# Mutating a minibinder against an ATP-dependent zinc protease

The target is an ATP-dependent zinc protease from a Candidatus Saccharibacteria bacterium, possibly just one domain of it.

Target sequence: MAKYKSIIGRFEPTTFPQHLLSDVPAKIDTGASISSIHAVDVREEKRNNKTVLRFTLLGSHASYDYCRDIEIEKYSKKTIENSFGHSEKRYMVTLKVKVANKVFNAKFTLADRSKKAFPILLGREMLSRRFIVDTSINNVNRKYLEARMPRVLKEDLDED

Starting binder, 64 residues: MKTSEELVRLYAKLPKDEFEKVFNGKDEISLEQTAKVMKKVRKLNEEFEREYKKAKAREAAEAQ

Predicted starting complex, target first:
């Protein structure tokens, strides 16, 4: 079984096979408990006698020209309060994702990441028991990373 | 509904059923299962990209 940990870099391509999204760049963040993924137009809709969550996954993110309109029946809705007392409602979904040689279920909060260097942040929930992170390794498209290196360095300082 | 939008909805459903059967309630699949499923997904993605590109080109021409 997948009991062995794979070595991955600080930046990894991801694939979402159920949504035909391949090689989407992601940043590994061991400081985050749950992964996040860029989504826009997030709304609940009635479908027959059920409520579904609709959203455009990766949509208008400047670094990646993907657009997938998605419906999901199983999701969570949470109110998140930041350290300044402001609150934000976030939806959380489970997506099947491929990272390196593994395909598995992972939880993602849906967030507007349009101003972030990476459309995807991969957190501890999916990293645990699966991966060892070597921060010296960069496995995403080199041109993508070079264009974003100043923002990546700035984000590192802000997160620290 | 535009043909391109119908294609997105169709191809979003096709791999879902396959993965639910393979996962069978588990959170992760084996390396062997991964290879088999990703081969199927790759074929579906190639087919989708061809049909989507054709649909978008036709839609652009019709918008003139």
């Amino acid at each position: 079984m997948a009991k062995y940990k794979s070595i991955i870099g600080r930046f990894e391509p991801t694939t979402f096979p159920q949504h035909l999204l391949s090689d989407v760049p992601a940043k590994i963040d061991t400081g985050a408990s749950i992964s996040s993924i860029h989504a826009v137009d997030v709304r609940e809709e009635k479908r027959n006698n059920k409520t579904v969550l609709r959203f455009t996954l990766l949509g208008s993110h400047a670094s990646y020209d993907y657009c997938r309109d998605i419906e999901i029946e199983k999701y969570s809705k949470k109110t998140i309060e930041n350290s300044f007392g402001h609150s934000e409602k976030r939806y959380m979904v489970t997506l099947k994702v491929k990272v390196a040689n593994k395909v598995f279920n992972a939880k993602f909060t849906l967030a507007d990441r349009s101003k972030k260097a990476f459309p995807i942040l991969l957190g501890r929930e999916m990293l645990s028991r699966r991966f060892i992170v070597d921060t010296s390794i960069n496995n995403v498209n080199r041109k993508y990373l070079e264009a974003r290196m100043p923002r990546v360095l700035k984000e590192d300082l802000d997160e620290d | 509904m535009k043909t391109s939008e119908e294609l997105v909805r169709l191809y979003a459903k096709l791999p879902k059923d396959e993965f639910e059967k393979v996962f069978n309630g588990k959170d992760e699949i084996s390396l062997e299962q991964t290879a088999k499923v990703m081969k199927k997904v790759r074929k579906l993605n190639e087919e989708f990209e061809r049909e989507y590109k054709k649909a978008k080109a036709r839609e652009a021409a019709e918008a003139q």

The site combines target strand residues, including L20, K96, K98 and the V103 to N105 stretch, with loop residues such as P17, Q18, N101 and R130. The binder meets it with two helices and the loop between them. Nothing here is measured experimentally: both structures and binding effects are computational predictions.

Each mutant is built on the running best, initially the starting binder. Mutations always refer to binder residues.

## 1. F23->M

F23->M is predicted to leave the binder less able to bind the target. F23, in helix 1, packs against target K96, V103, F104 and N105, while the mutant has no reliable docking position. Methionine is hydrophobic too, but probably cannot replace the broad, rigid face of a ring.

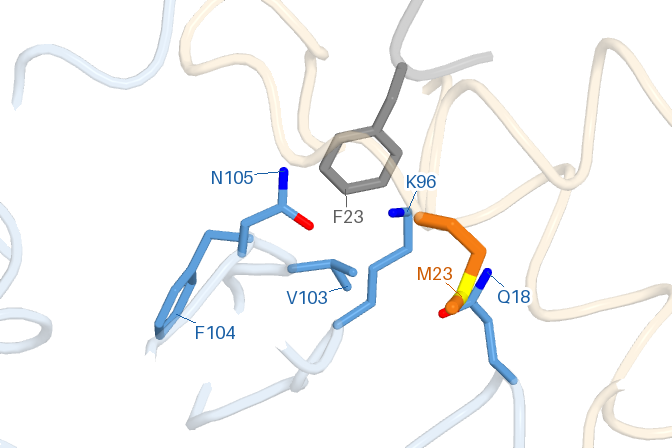
F23->M near target K96, V103, F104 and N105, with the old side chain gray, the new one orange and target residues blue. The close-ups each come from a single predicted structure, whose polar contacts are dashed; the text goes by what most predictions agree on, which may be fewer bonds.

## 2. P15->S

The P15->S mutant is expected to bind less strongly than the running best. P15, in helix 1, rests against target Q18, and with serine the binder cannot be placed with confidence. A small polar side chain may offer too little packing surface.

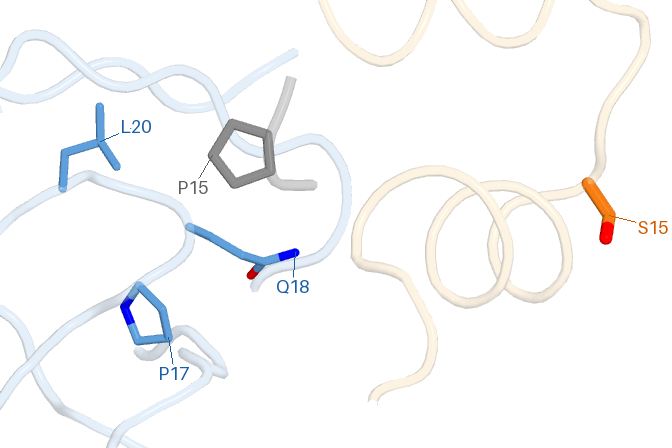
P15->S near target P17, Q18 and L20.

## 3. F48->Q

Between the running best and F48->Q, the better predicted binder is the running best. F48, in helix 2, lies against target L20 and R68, and the mutant's placement is uncertain. An amide is plausibly a poorer cover for leucine than a nonpolar ring.

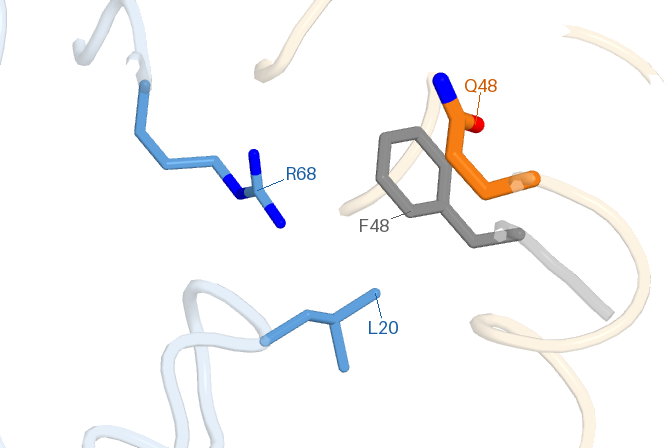
F48->Q near target L20 and R68.

## 4. D27->P

D27->P is predicted to weaken binding. Loop residue D27 hydrogen bonds to target N105, both backbone to backbone and through a further bond. Proline has no backbone NH or polar side chain and restricts the loop's shape, which may be why no dependable complex emerges.

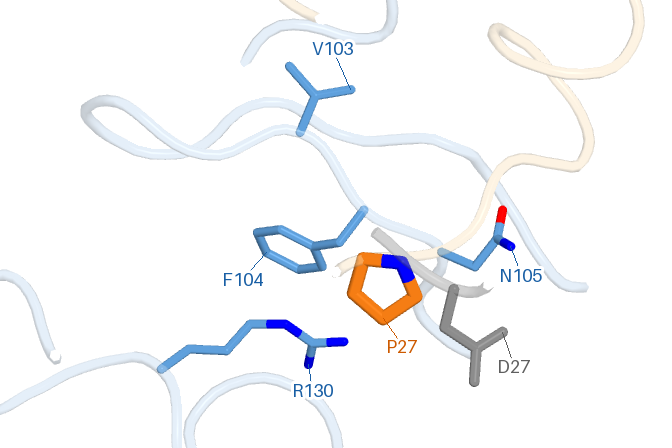
D27->P near target V103, F104, N105 and R130.

## 5. T34->Q

The T34->Q mutant is computed to bind less strongly than the running best. T34, in helix 2, packs on target V103, whereas the glutamine mutant finds no convincing fit. A flexible side chain with a polar tip probably suits this nonpolar neighbor poorly.

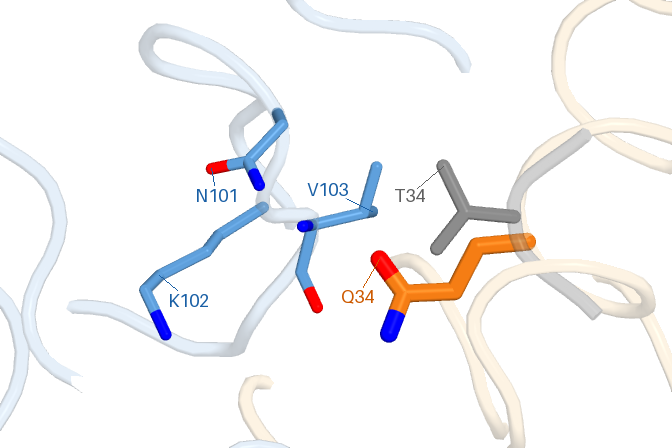
T34->Q near target N101, K102 and V103.

## 6. E49->D

Of the running best and E49->D, neither is clearly the better predicted binder, so E49 stays. This helix 2 glutamate forms a salt bridge with target R68, while the shorter aspartate only grazes target Y66. Binder M38 and N45 also lose their packing on target P17 and L20, and binder R9 moves away from the like charge of target R47. Either the salt bridge matters little or these changes offset one another.

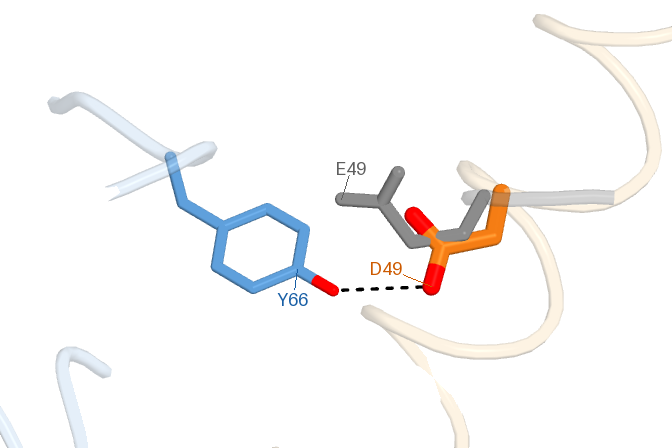
E49->D near target Y66.

## 7. E28->I

E28->I is expected to leave the binder less able to bind. Loop residue E28 makes salt bridges with target K102 and R130 and packs on F104. Isoleucine cannot pair with those positive charges, a possible reason the mutant has no trustworthy placement.

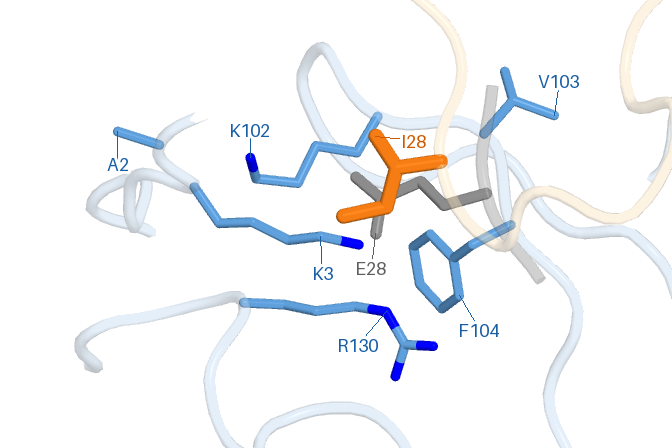
E28->I near target K102, V103, F104 and R130.

## 8. T34->Y

The T34->Y mutant is predicted to bind far more strongly and becomes the running best. Where threonine reaches only target V103, tyrosine packs on P17, K98 and V103. Its ring seems to span a patch of proline, valine and the hydrocarbon stem of lysine. Since glutamine fares worse here, extra length alone is apparently not enough. The gain comes even though binder D27 loses a hydrogen bond to target N105 and binder E28 its salt bridge with target K102.

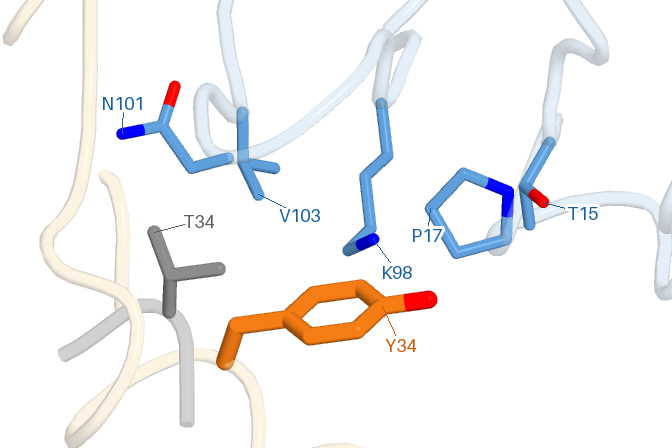
T34->Y near target T15, P17, K98, N101 and V103.

## 9. Y34->W

Between the running best and Y34->W, the running best is by far the better predicted binder. Tyrosine's packing on target P17, K98 and V103 gives way to an uncertain complex. The wider double ring may not fit, or the tyrosine hydroxyl may be missed.

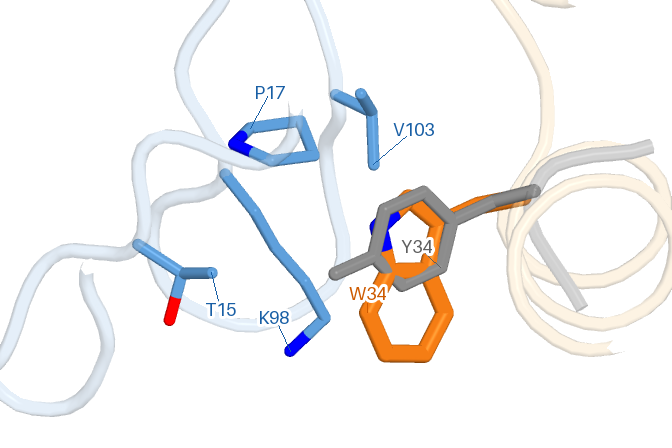
Y34->W near target T15, P17, K98 and V103.

## 10. E28->V

E28->V is predicted to leave the binder much less able to bind. In the running best, E28 packs on target F104, and with valine no clear docking position is found. As with isoleucine, the mutation removes a negative charge near a basic patch and puts a beta-branched residue in the loop. Either change could be responsible.

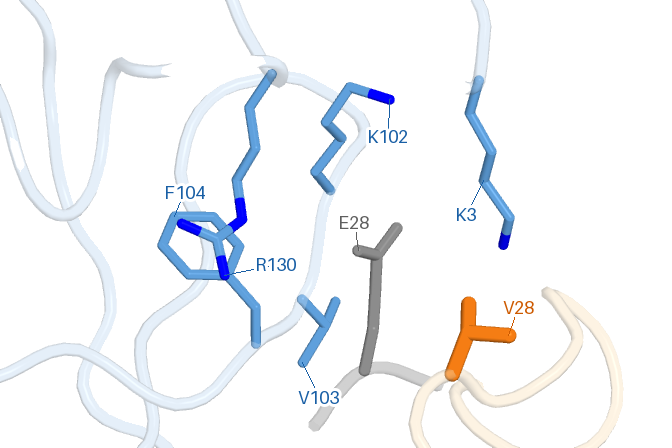
E28->V near target K102, V103, F104 and R130.

## 11. K26->E

The K26->E mutant is expected to bind far less strongly than the running best, and its placement is unreliable. Loop residue K26 hydrogen bonds to target N105 through its backbone, which glutamate could also do, so the contacts do not explain the loss. Another acid beside binder D27 and E28 might unsettle the loop.

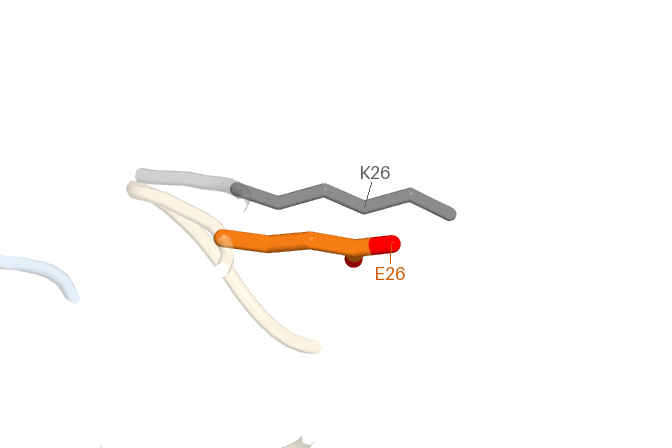
K26->E in close-up, with no target residue near enough to be drawn.

## 12. N45->Q

Of the running best and N45->Q, the better predicted binder is the mutant, which is carried forward. N45, in helix 2, packs on target L20, while glutamine only brushes it. The new contacts are elsewhere: the backbone of binder K16 and binder E20 both hydrogen bond to target Q18. The benefit may be indirect, perhaps because glutamine suits a helix better than asparagine does.

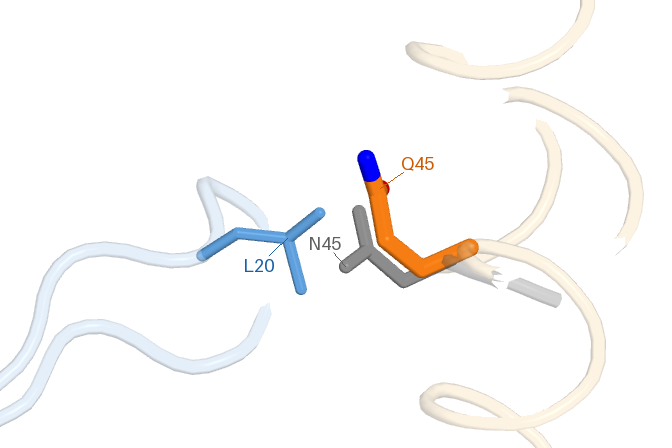
N45->Q near target L20.

## 13. F19->L

F19->L is predicted to weaken binding greatly. F19, in helix 1, packs on target P17, Q18 and K96, but leucine hardly reaches even Q18. The binder shifts, bringing its F23 against target P17 and Q18 and its L14 against target L20, while the hydrogen bonds to Q18 from binder K16 and E20 vanish. The phenyl ring seems to hold the helix in position.

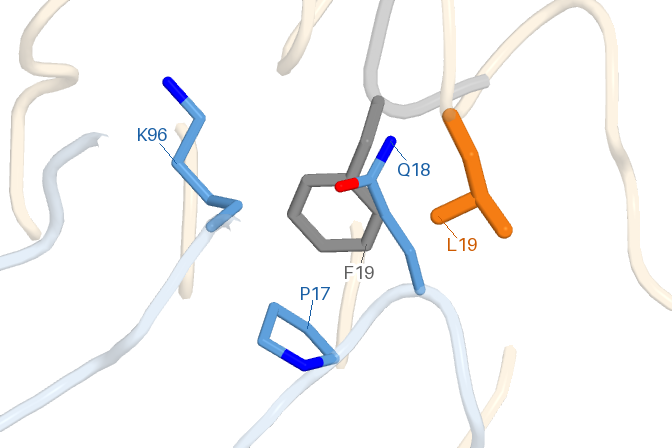
F19->L near target P17, Q18 and K96.

## 14. E20->D

The E20->D mutant is computed to bind about as strongly as the running best, which is retained. Either acid at this helix 1 position hydrogen bonds to target Q18 and forms a salt bridge with K96, suggesting that length is not critical. Nearby, binder P15 gains packing on target L20 and binder F19 loses it on target K96.

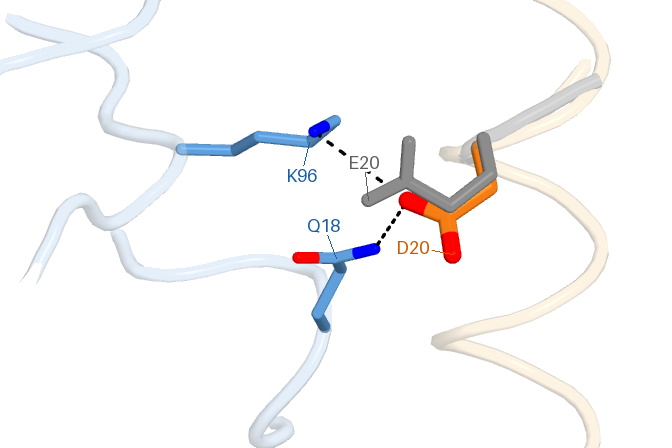
E20->D near target Q18 and K96.

## 15. F19->Y

Against F19->Y, the running best is much the better predicted binder. Phenylalanine sits against target P17, Q18 and K96, yet adding just a hydroxyl leaves no credible placement. Together with the leucine result, this suggests a snug site that needs a ring but cannot accommodate a polar tip.

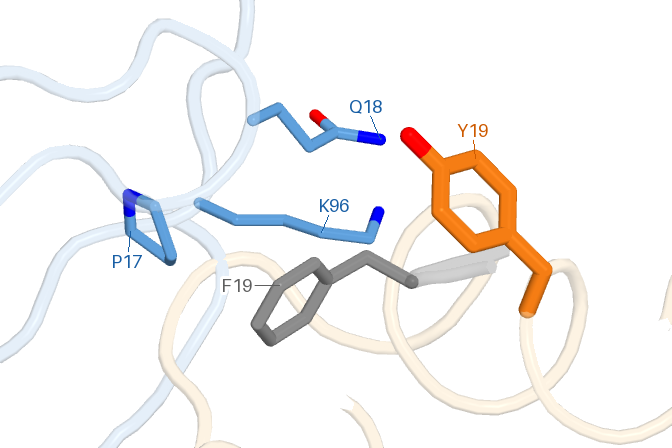
F19->Y near target P17, Q18 and K96.

## 16. V41->S

V41->S is expected to leave the binder far less able to bind. Valine and serine at this helix 2 position both make only glancing contact with target L20, so the contacts do not account for the drop. Valine may support the binder's own hydrophobic packing.

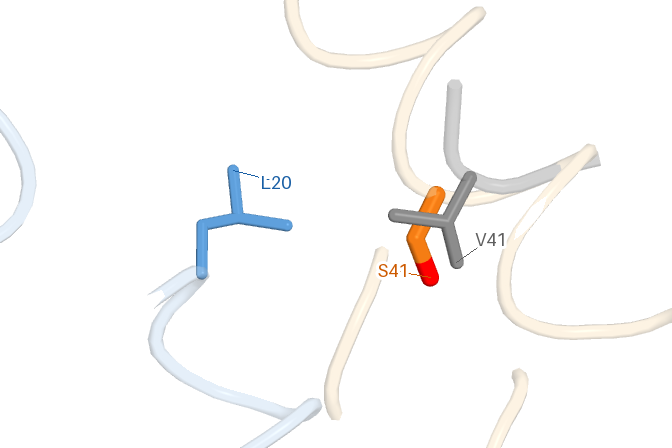
V41->S near target L20.

## 17. P15->K

The P15->K mutant is predicted to bind more strongly and becomes the running best. Proline by now only skims target P17 and Q18, and lysine is equally light on Q18 and L20. Binder R9 gains a salt bridge with target E71, though it also approaches the like charges of target R47 and R54. Hydrogen bonds from binder K16 and E20 to target Q18, and from binder K26 to target N105, are lost. These mixed changes give no clear cause, but proline is evidently not essential, despite the serine result in the starting binder.

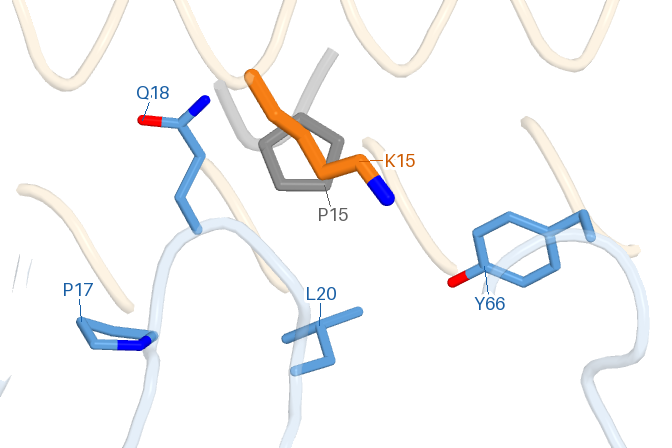
P15->K near target P17, Q18, L20 and Y66.

## The final design

The overall best carries P15->K/T34->Y/N45->Q. It is predicted to bind far better than the starting binder, with a confidently modelled interface.

Final sequence: MKTSEELVRLYAKLKKDEFEKVFNGKDEISLEQYAKVMKKVRKLQEEFEREYKKAKAREAAEAQ

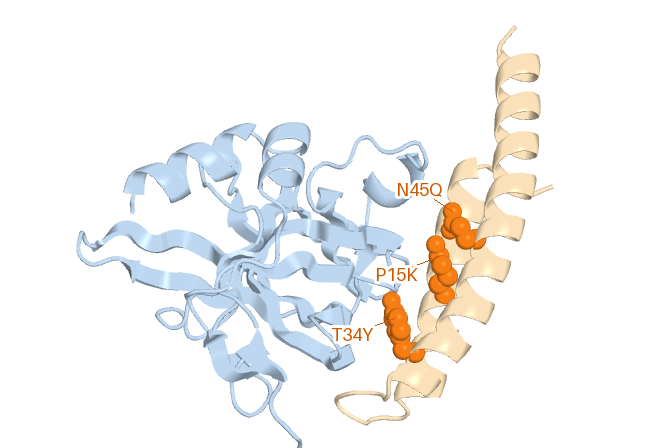
The whole final complex, with the target pale blue, the binder pale orange and side chains that differ from the start as orange spheres.

## What this target wants from a binder

The predictions favor well-fitted aromatic rings at three binder positions: F19 against target P17, Q18 and K96, F23 against target K96 and V103 to N105, and Y34 across target P17, K98 and V103. Similar residues do not substitute, so avoid leucine or tyrosine at 19, methionine at 23, and tryptophan or glutamine at 34.

They also favor a loop that pairs with the target's strand, with the backbones of binder D27 and I29 bonded to target N105 and V103. In the final model, binder D27 and E28 both form salt bridges with target R130. Avoid proline at 27, isoleucine or valine at 28, and glutamate at 26.

Elsewhere on the binder, either acid at 20 can pair with target K96, and either is tolerated at 49. The predictions prefer valine to serine at 41 and, in the starting binder, phenylalanine to glutamine at 48. They favor glutamine at 45 and lysine at 15, where serine does poorly, although these two gains may owe little to direct contact with the target.